# Reading a nanobody's interface with a GDSL-type esterase

The starting design is a 116-residue nanobody set against a GDSL-type esterase/lipase family protein from Actinomycetes. Every structure and binding effect described here is predicted by computation, not measured.

Target: RYGNSFDKTIRTKTYPAIVKSLRAVHKKAPHARVAILTYPWILPKKTGCFPSMPVAKGDVPYLRNEQATLNSAVVRAAKKTHSVAVNLNGVSNGHDACKKAGVRWIEPVIGGSNPVIVHPNPLGERRMAKQAEKVLHLH

Starting nanobody: EVQLVESGGGQVETGGSLRLSCQASGSLKDPSYLAWFRQRPGKEREFVATIRIIGGRTTYGSSVKGRFTISRDNAKSTVYLQMNSLKPEDTAVYYCYAFRLFLNSWGQGTQVTVSS

Co-folded model of the target and the binder:
């Protein structure tokens, strides 16, 4: 029900904005490779961690699918603009905000180690950078 | 972005009541949840109550269940926390919080002080 409104927003607003942003980067740096990263998984596939992530159990798969939709739009925008997509869906699986310190890449709303909630922590940032290096064939 | 402004805090005696409000500016079309958290003196921020925007399902922290009620006024983009039977341990800064998958916002907080 709610997913239809979110899907429309992604298609009509978010995707075009990503395309516009990538085109602007290409214009400012016409000889650079341009890459865009998807976001690490914020929530697990099924079982969340209420109240650290204040999402009811039944909504966890729904919100996970919403992130999948957004990540797909990022990948499609990269393709359309001849940019490189660094897709984190595979590598970030098992590292969502409901995992323990030392495993999670994303900090939970409460009970985390870092006040910047629902954003990558230092481990997450290192792993995202490592994946970007791999995708871009950097050494 | 959603800006959240809490109000309704103050001082009240044990057993008393207060009603907190959280006014959202900007669009609330997509938030999955609106919630209240609190931070008691010397403690970490803790969950108080949440309301799911679609369907209106509410969930409460165990220390407030039966005493606090979260509700929403769709017409005014406002979320309320009715706090009854207040105890000194309810003394805290209360924060409104809005969650949407890639956007999250805290209010600045409103102080509630419950005197003996």
């Amino acid at each position: 029900r709610y997913g239809n409104s979110f899907d429309k927003t992604i298609r009509t607003k978010t995707y075009p904005a990503i395309v516009k942003s990538l085109r602007a980067v290409h214009k400012k740096a016409p000889h650079a490779r341009v890459a865009i990263l998807t976001y690490p998984w914020i929530l697990p596939k099924k079982t969340g961690c209420f109240p650290s992530m204040p999402v009811a159990k039944g909504d966890v798969p729904y919100l996970r699918n919403e992130q999948a939709t957004l990540n797909s739009a990022v990948v499609r925008a990269a393709k359309k603009t001849h940019s490189v997509a660094v897709n984190l869906n595979g590598v970030s699986n098992g590292h969502d905000a409901c995992k323990k310190a030392g495993v999670r890449w994303i900090e939970p709303v409460i009970g985390g180690s870092n006040p910047v909630i629902v954003h990558p922590n230092p481990l997450g940032e290192r792993r995202m950078a490592k994946q970007a290096e791999k995708v871009l064939h950097l050494h | 972005e959603v800006q959240l402004v809490e109000s309704g805090g103050g001082q009240v005696e044990t057993g008393g009541s207060l009603r907190l409000s959280c006014q959202a500016s900007g669009s609330l079309k997509d938030p999955s949840y609106l919630a209240w958290f609190r931070q008691r003196p010397g403690k970490e921020r803790e969950f108080v109550a949440t309301i799911r925007i679609i369907g209106g399902r509410t969930t409460y922290g165990s220390s407030v269940k039966g005493r606090f009620t979260i509700s929403r006024d769709n017409a005014k983009s406002t979320v309320y926390l009715q706090m009854n039977s207040l105890k000194p341990e309810d003394t805290a800064v209360y924060y409104c919080y809005a969650f949407r998958l890639f956007l999250n916002s805290w209010g600045q907080g409103t102080q509630v002080t419950v005197s003996s």

Numbering runs sequentially along each chain, without an antibody scheme.

The binder's framework residues F37, F47 and W106 cover a nonpolar loop surface that includes target F50, P51, P54, V109 and I117. From CDR3, L101 and F102 lie against target I42 and Q67, with F102 also reaching Y39 and L70. Binder Y33 in CDR1 and R52 in CDR2 make polar contacts with target D59, on a helix.

Each variant is compared with the template, the best design up to that point.

## Y33->P

What does proline do in place of this CDR1 tyrosine?

Result: Y33->P is expected to hurt badly. The tyrosine rests on target V55 and hydrogen-bonds to D59 and the A56 backbone. The variant cannot be placed reliably, so its contacts are unknown. Proline's short ring and constrained backbone may disturb the loop. The template stays.

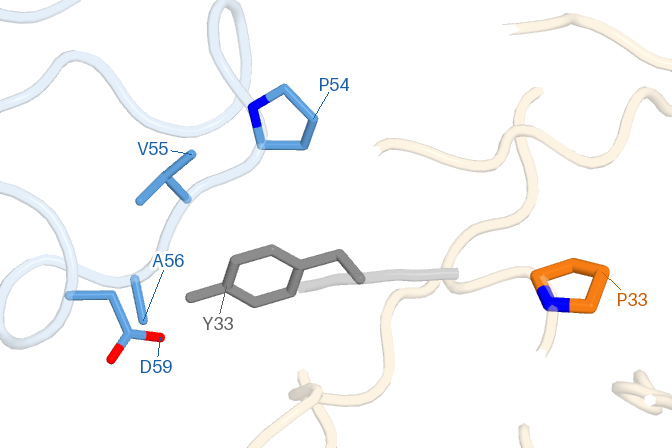
Y33->P laid onto the earlier pose, with the old side chain gray, the new one orange, and target P54, V55, A56 and D59 blue. These views use one predicted model apiece and draw its polar contacts as dashes; the description keeps to bonds found in a majority of the models.

## K29->E and N104->E

How do glutamates in CDR1 and CDR3 affect the design?

Result: The pair is predicted to be neutral and is not kept. Binder K29 has no stable contact, whereas E29 touches and hydrogen-bonds to target S5 and F6 but approaches the like-charged E66. Binder E104 retains target V118 and loses I117. Gains and costs may cancel.

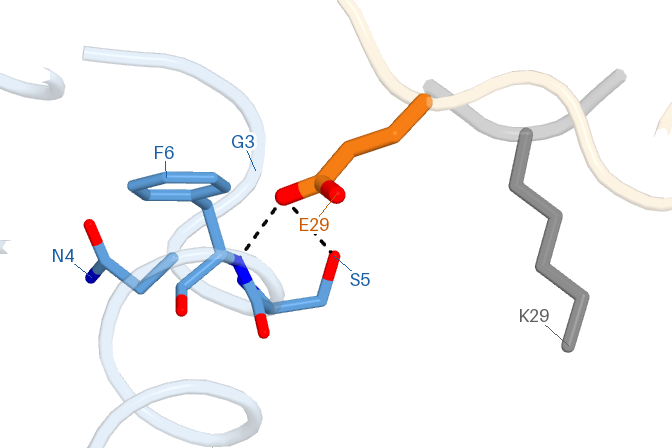
K29->E near target G3, N4, S5 and F6, with the old binder laid onto the new pose.

## S32->L and G55->N

What follows from leucine in CDR1 and asparagine in CDR2?

Result: Predicted affinity rises, and this variant becomes the template. Binder S32 only grazes target Y2 and L63, while L32 settles against D59 and L63. Binder R100 gains a hydrogen bond to target Y62. Neither glycine nor asparagine at binder position 55 makes a lasting contact. Fuller packing by leucine is a plausible explanation, but the replacements are not tested separately.

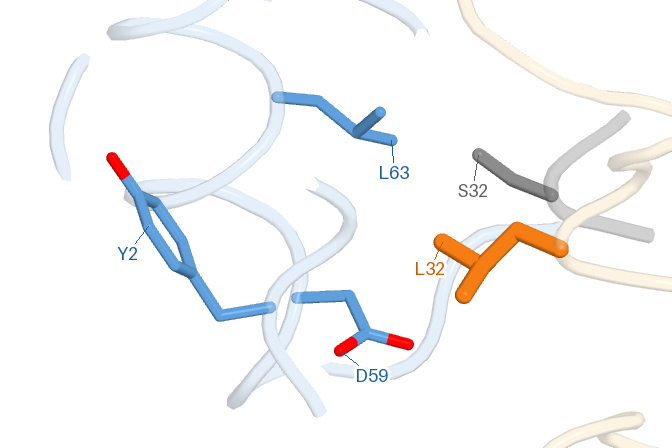
S32->L beside target Y2, D59 and L63.

## R52->M

How does methionine compare with this CDR2 arginine?

Result: R52->M is predicted to be strongly beneficial and is carried forward. The arginine's salt bridge to target D59 gives way to methionine contacts with V55, D59, Y62 and L63. The pose shifts: binder L32 leaves target D59 for F6, Y62 and E66, and binder Y33 loses its hydrogen bonds to target A56 and D59. A flexible, nonpolar side chain apparently suits this largely hydrophobic patch better than a charged one.

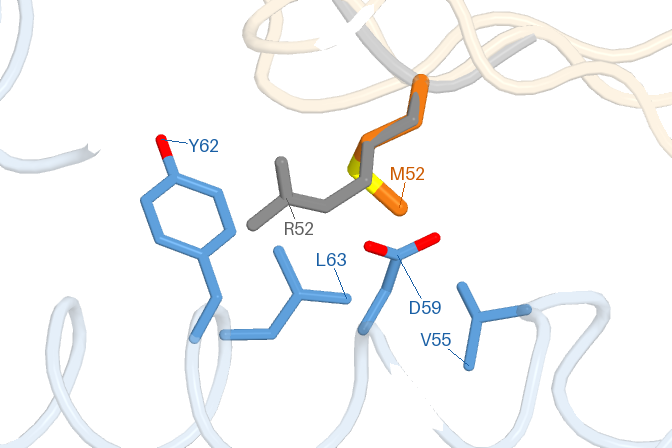
R52->M among target V55, D59, Y62 and L63, with the old binder laid onto the new pose.

## F102->I

What happens when isoleucine replaces this CDR3 ring?

Result: Predicted affinity falls, so the template keeps F102. Phenylalanine touches target Y39 and L70, and its backbone hydrogen-bonds to H119. Isoleucine retains only Y39, suggesting that the shorter, branched side chain cannot span the site.

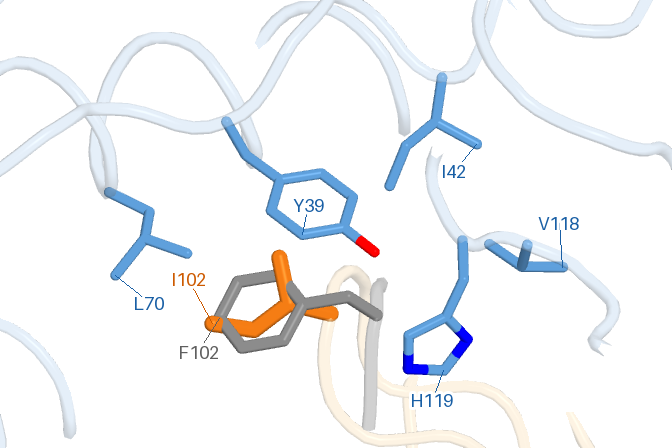
F102->I with target Y39, I42, L70, V118 and H119.

## N55->L and N104->A

What comes of exchanging these CDR2 and CDR3 asparagines for nonpolar residues?

Result: The combination is predicted to be strongly deleterious and is dropped. In the current pose, binder N55 hydrogen-bonds to target D59; leucine cannot, and lies against target R1 and Y2 instead. Binder A104 still touches target V118, while binder L32 loses target Y62, L63 and E66. The missing hydrogen bond may matter, though neither replacement can be blamed alone.

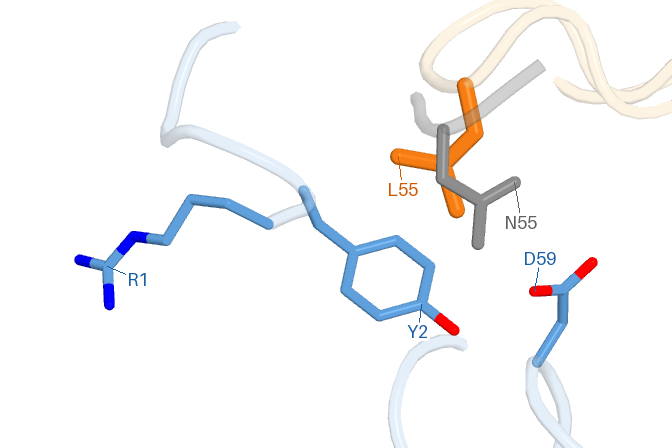
N55->L near target R1, Y2 and D59.

## L32->W

How does tryptophan fare at this CDR1 position?

Result: L32->W is expected to hurt considerably, and leucine stays. Tryptophan keeps target F6, L63 and E66 but loses Y62. Binder Y33 regains its hydrogen bonds, yet it and binder T50 lose contact with target P54, and binder M52 leaves target V55. The bulky ring probably displaces its neighbours.

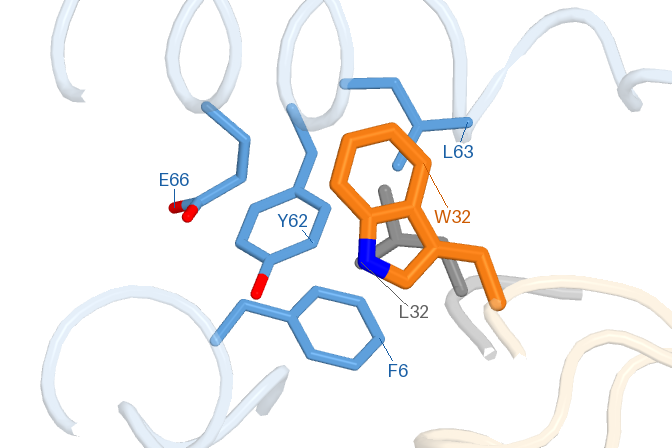
L32->W among target F6, Y62, L63 and E66.

## T50->I

What is the effect of isoleucine at this CDR2 threonine?

Result: Predicted affinity falls sharply, leaving the template unchanged. The threonine hydrogen-bonds to the backbone of target P54. Isoleucine touches that proline but has no hydroxyl, and binder L32 loses target Y62 and E66. A small polar group seems to help seat the binder here.

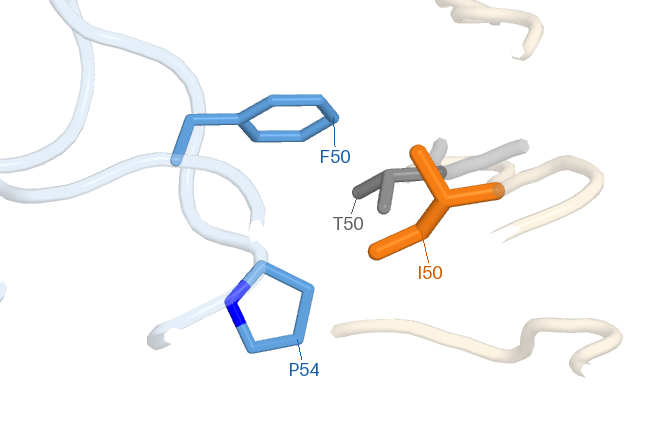
T50->I beside target F50 and P54.

## I54->R

What changes with arginine at this CDR2 position?

Result: I54->R is predicted to be neutral and is not adopted. Isoleucine touches target Y2, N4 and Y62, and arginine keeps only Y62. Binder F102 also loses its backbone hydrogen bond to target H119. These contacts appear to contribute little.

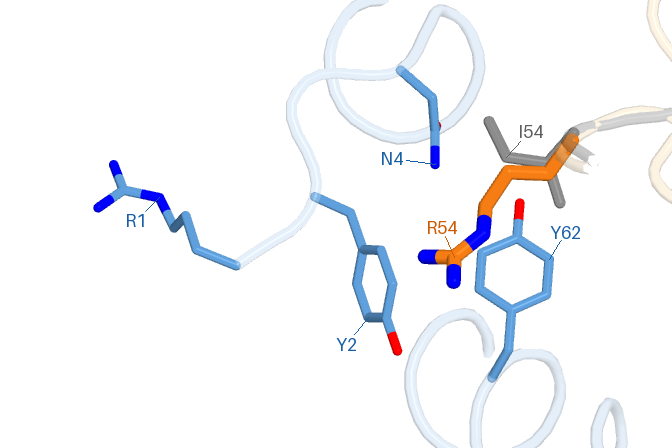
I54->R near target R1, Y2, N4 and Y62.

## L32->Y and N104->M

How do a CDR1 tyrosine and a CDR3 methionine perform together?

Result: They are expected to hurt a great deal, and neither is kept. Binder M104 adds target H119 to its V118 contact. Binder Y32 loses target Y62, and binder Y33, T50 and M52 give up the same contacts as with tryptophan. That resemblance points to ring bulk, although methionine's share is unknown.

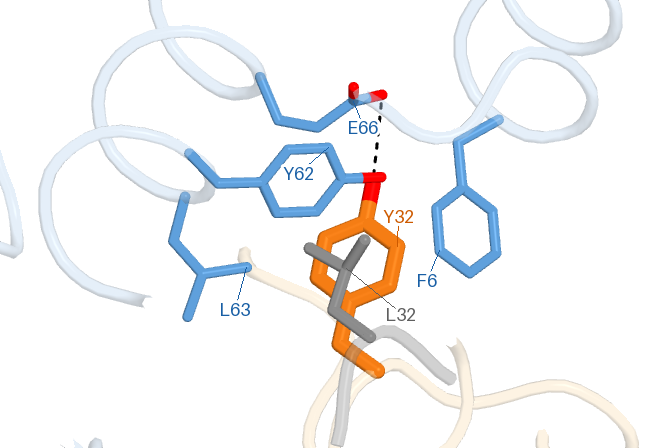
L32->Y among target F6, Y62, L63 and E66.

## M52->S

How does serine compare with methionine in CDR2?

Result: M52->S is predicted to be deleterious, so methionine remains. Serine hydrogen-bonds to target D59 but gives up the packing against V55, Y62 and L63. Binder Y33 recovers its hydrogen bonds too, without rescuing the variant. As with arginine, polar contacts seem a poor substitute for covering this patch.

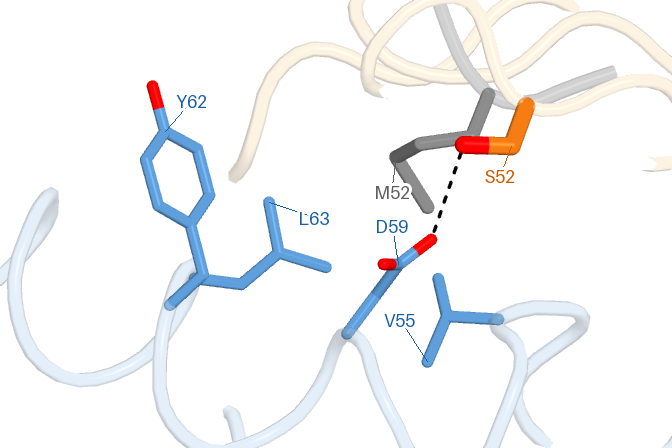
M52->S with target V55, D59, Y62 and L63.

## I54->V

What does shortening this CDR2 isoleucine do?

Result: Predicted affinity holds about steady, and the template stays. Valine keeps target Y2 and Y62 and loses N4. Together with the arginine variant, this suggests a tolerant position.

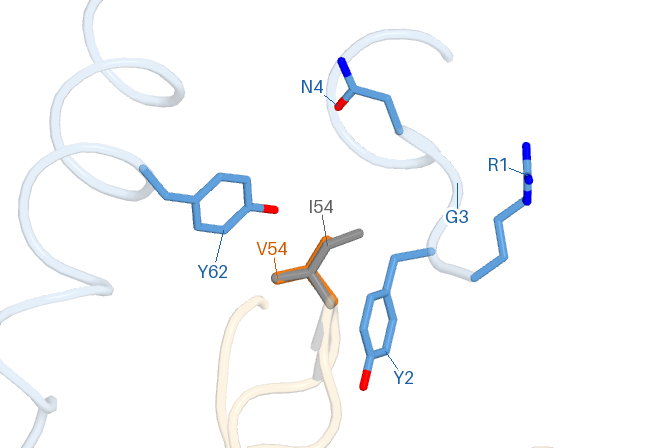
I54->V near target R1, Y2, G3, N4 and Y62.

## R57->K and F99->T

What follows from lysine in CDR2 and threonine in CDR3?

Result: Predicted affinity falls, and the pair is set aside. Binder R57 lies against target D59 and forms a salt bridge with it, whereas lysine only brushes A56 and D59. Binder F99 touches target I42, while threonine finds no stable partner. Either loss, or both, could be responsible.

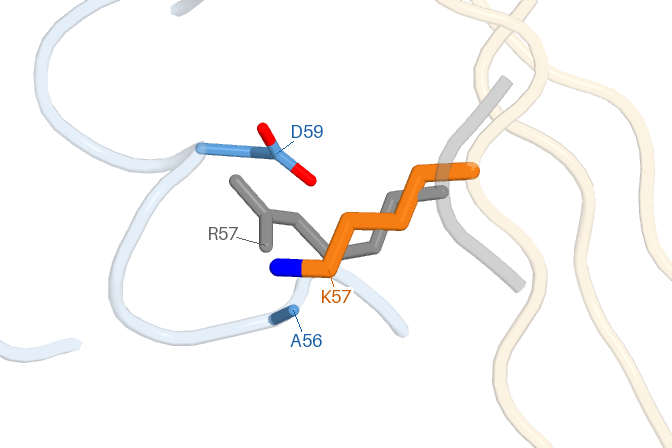
R57->K beside target A56 and D59.

## R100->N

How does asparagine fare in place of this CDR3 arginine?

Result: R100->N is expected to hurt and is not kept. Both side chains touch target F6, so the direct contacts do not explain the outcome. Nearby, binder L101 trades target I42 for E66, and binder F102 picks up target F6 and T14, which may reflect a less favorable loop arrangement.

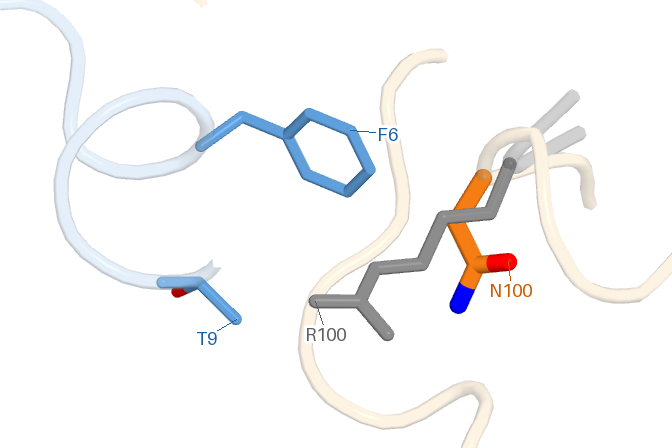
R100->N near target F6 and T9.

## Y33->L

What does leucine do in place of the CDR1 tyrosine?

Result: Y33->L is expected to help, and it joins the template. Here the tyrosine touches target P54, V55 and L63 without its original hydrogen bonds. Leucine keeps P54 and V55, and some contacts elsewhere disappear, so contacts alone do not explain the gain. Leucine may fit this nonpolar loop without an unpaired hydroxyl or proline's backbone constraint.

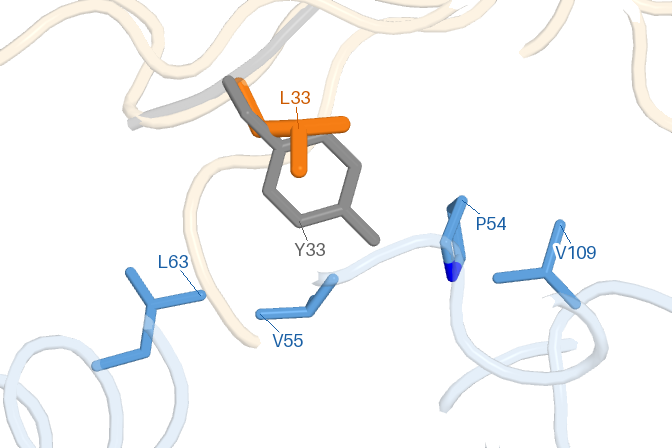
Y33->L with target P54, V55, L63 and V109.

## The resulting design

The best design carries S32->L, Y33->L, R52->M and G55->N. Its predicted affinity is far above that of the start, and its interface is modelled with confidence.

Final nanobody: EVQLVESGGGQVETGGSLRLSCQASGSLKDPLLLAWFRQRPGKEREFVATIMIINGRTTYGSSVKGRFTISRDNAKSTVYLQMNSLKPEDTAVYYCYAFRLFLNSWGQGTQVTVSS

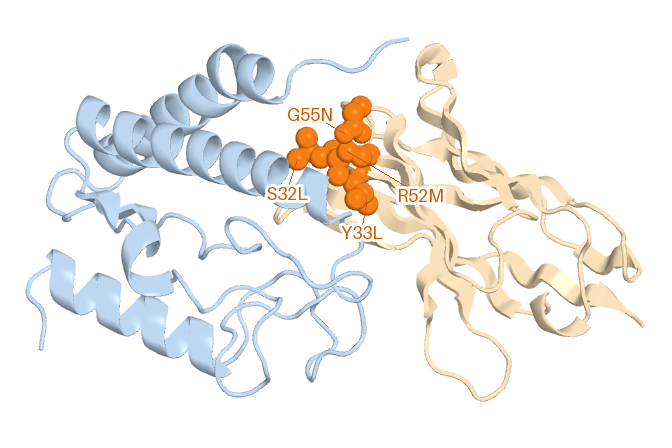
The whole final complex, with the target pale blue, the binder pale orange, and side chains that differ from the start as orange spheres.

## What this target wants

The predictions favor medium-sized nonpolar side chains at the CDR1 and CDR2 contact patch: binder L32 against target F6 and L63, binder L33 against target P54 and V55, and binder M52 against target Y62 and L63. In CDR3 they favor an aromatic ring at 102, spanning target Y39 and L70, and arginine over asparagine at 100. Binder L101 and framework residues F37, F47 and W106 supply further nonpolar contact, though they are never varied.

Polar groups are favored selectively. Threonine is preferred to isoleucine at binder position 50, although its hydrogen bond is not evident in the final model. Binder N55 and R57 engage target D59 and appear worth keeping, as does binder F99, on evidence from paired replacements only. Binder position 54 accepts isoleucine, valine or arginine.

In the binder, the predictions argue against bulky rings at 32, proline at 33, and trading the nonpolar coverage at 52 for a salt bridge or hydrogen bond.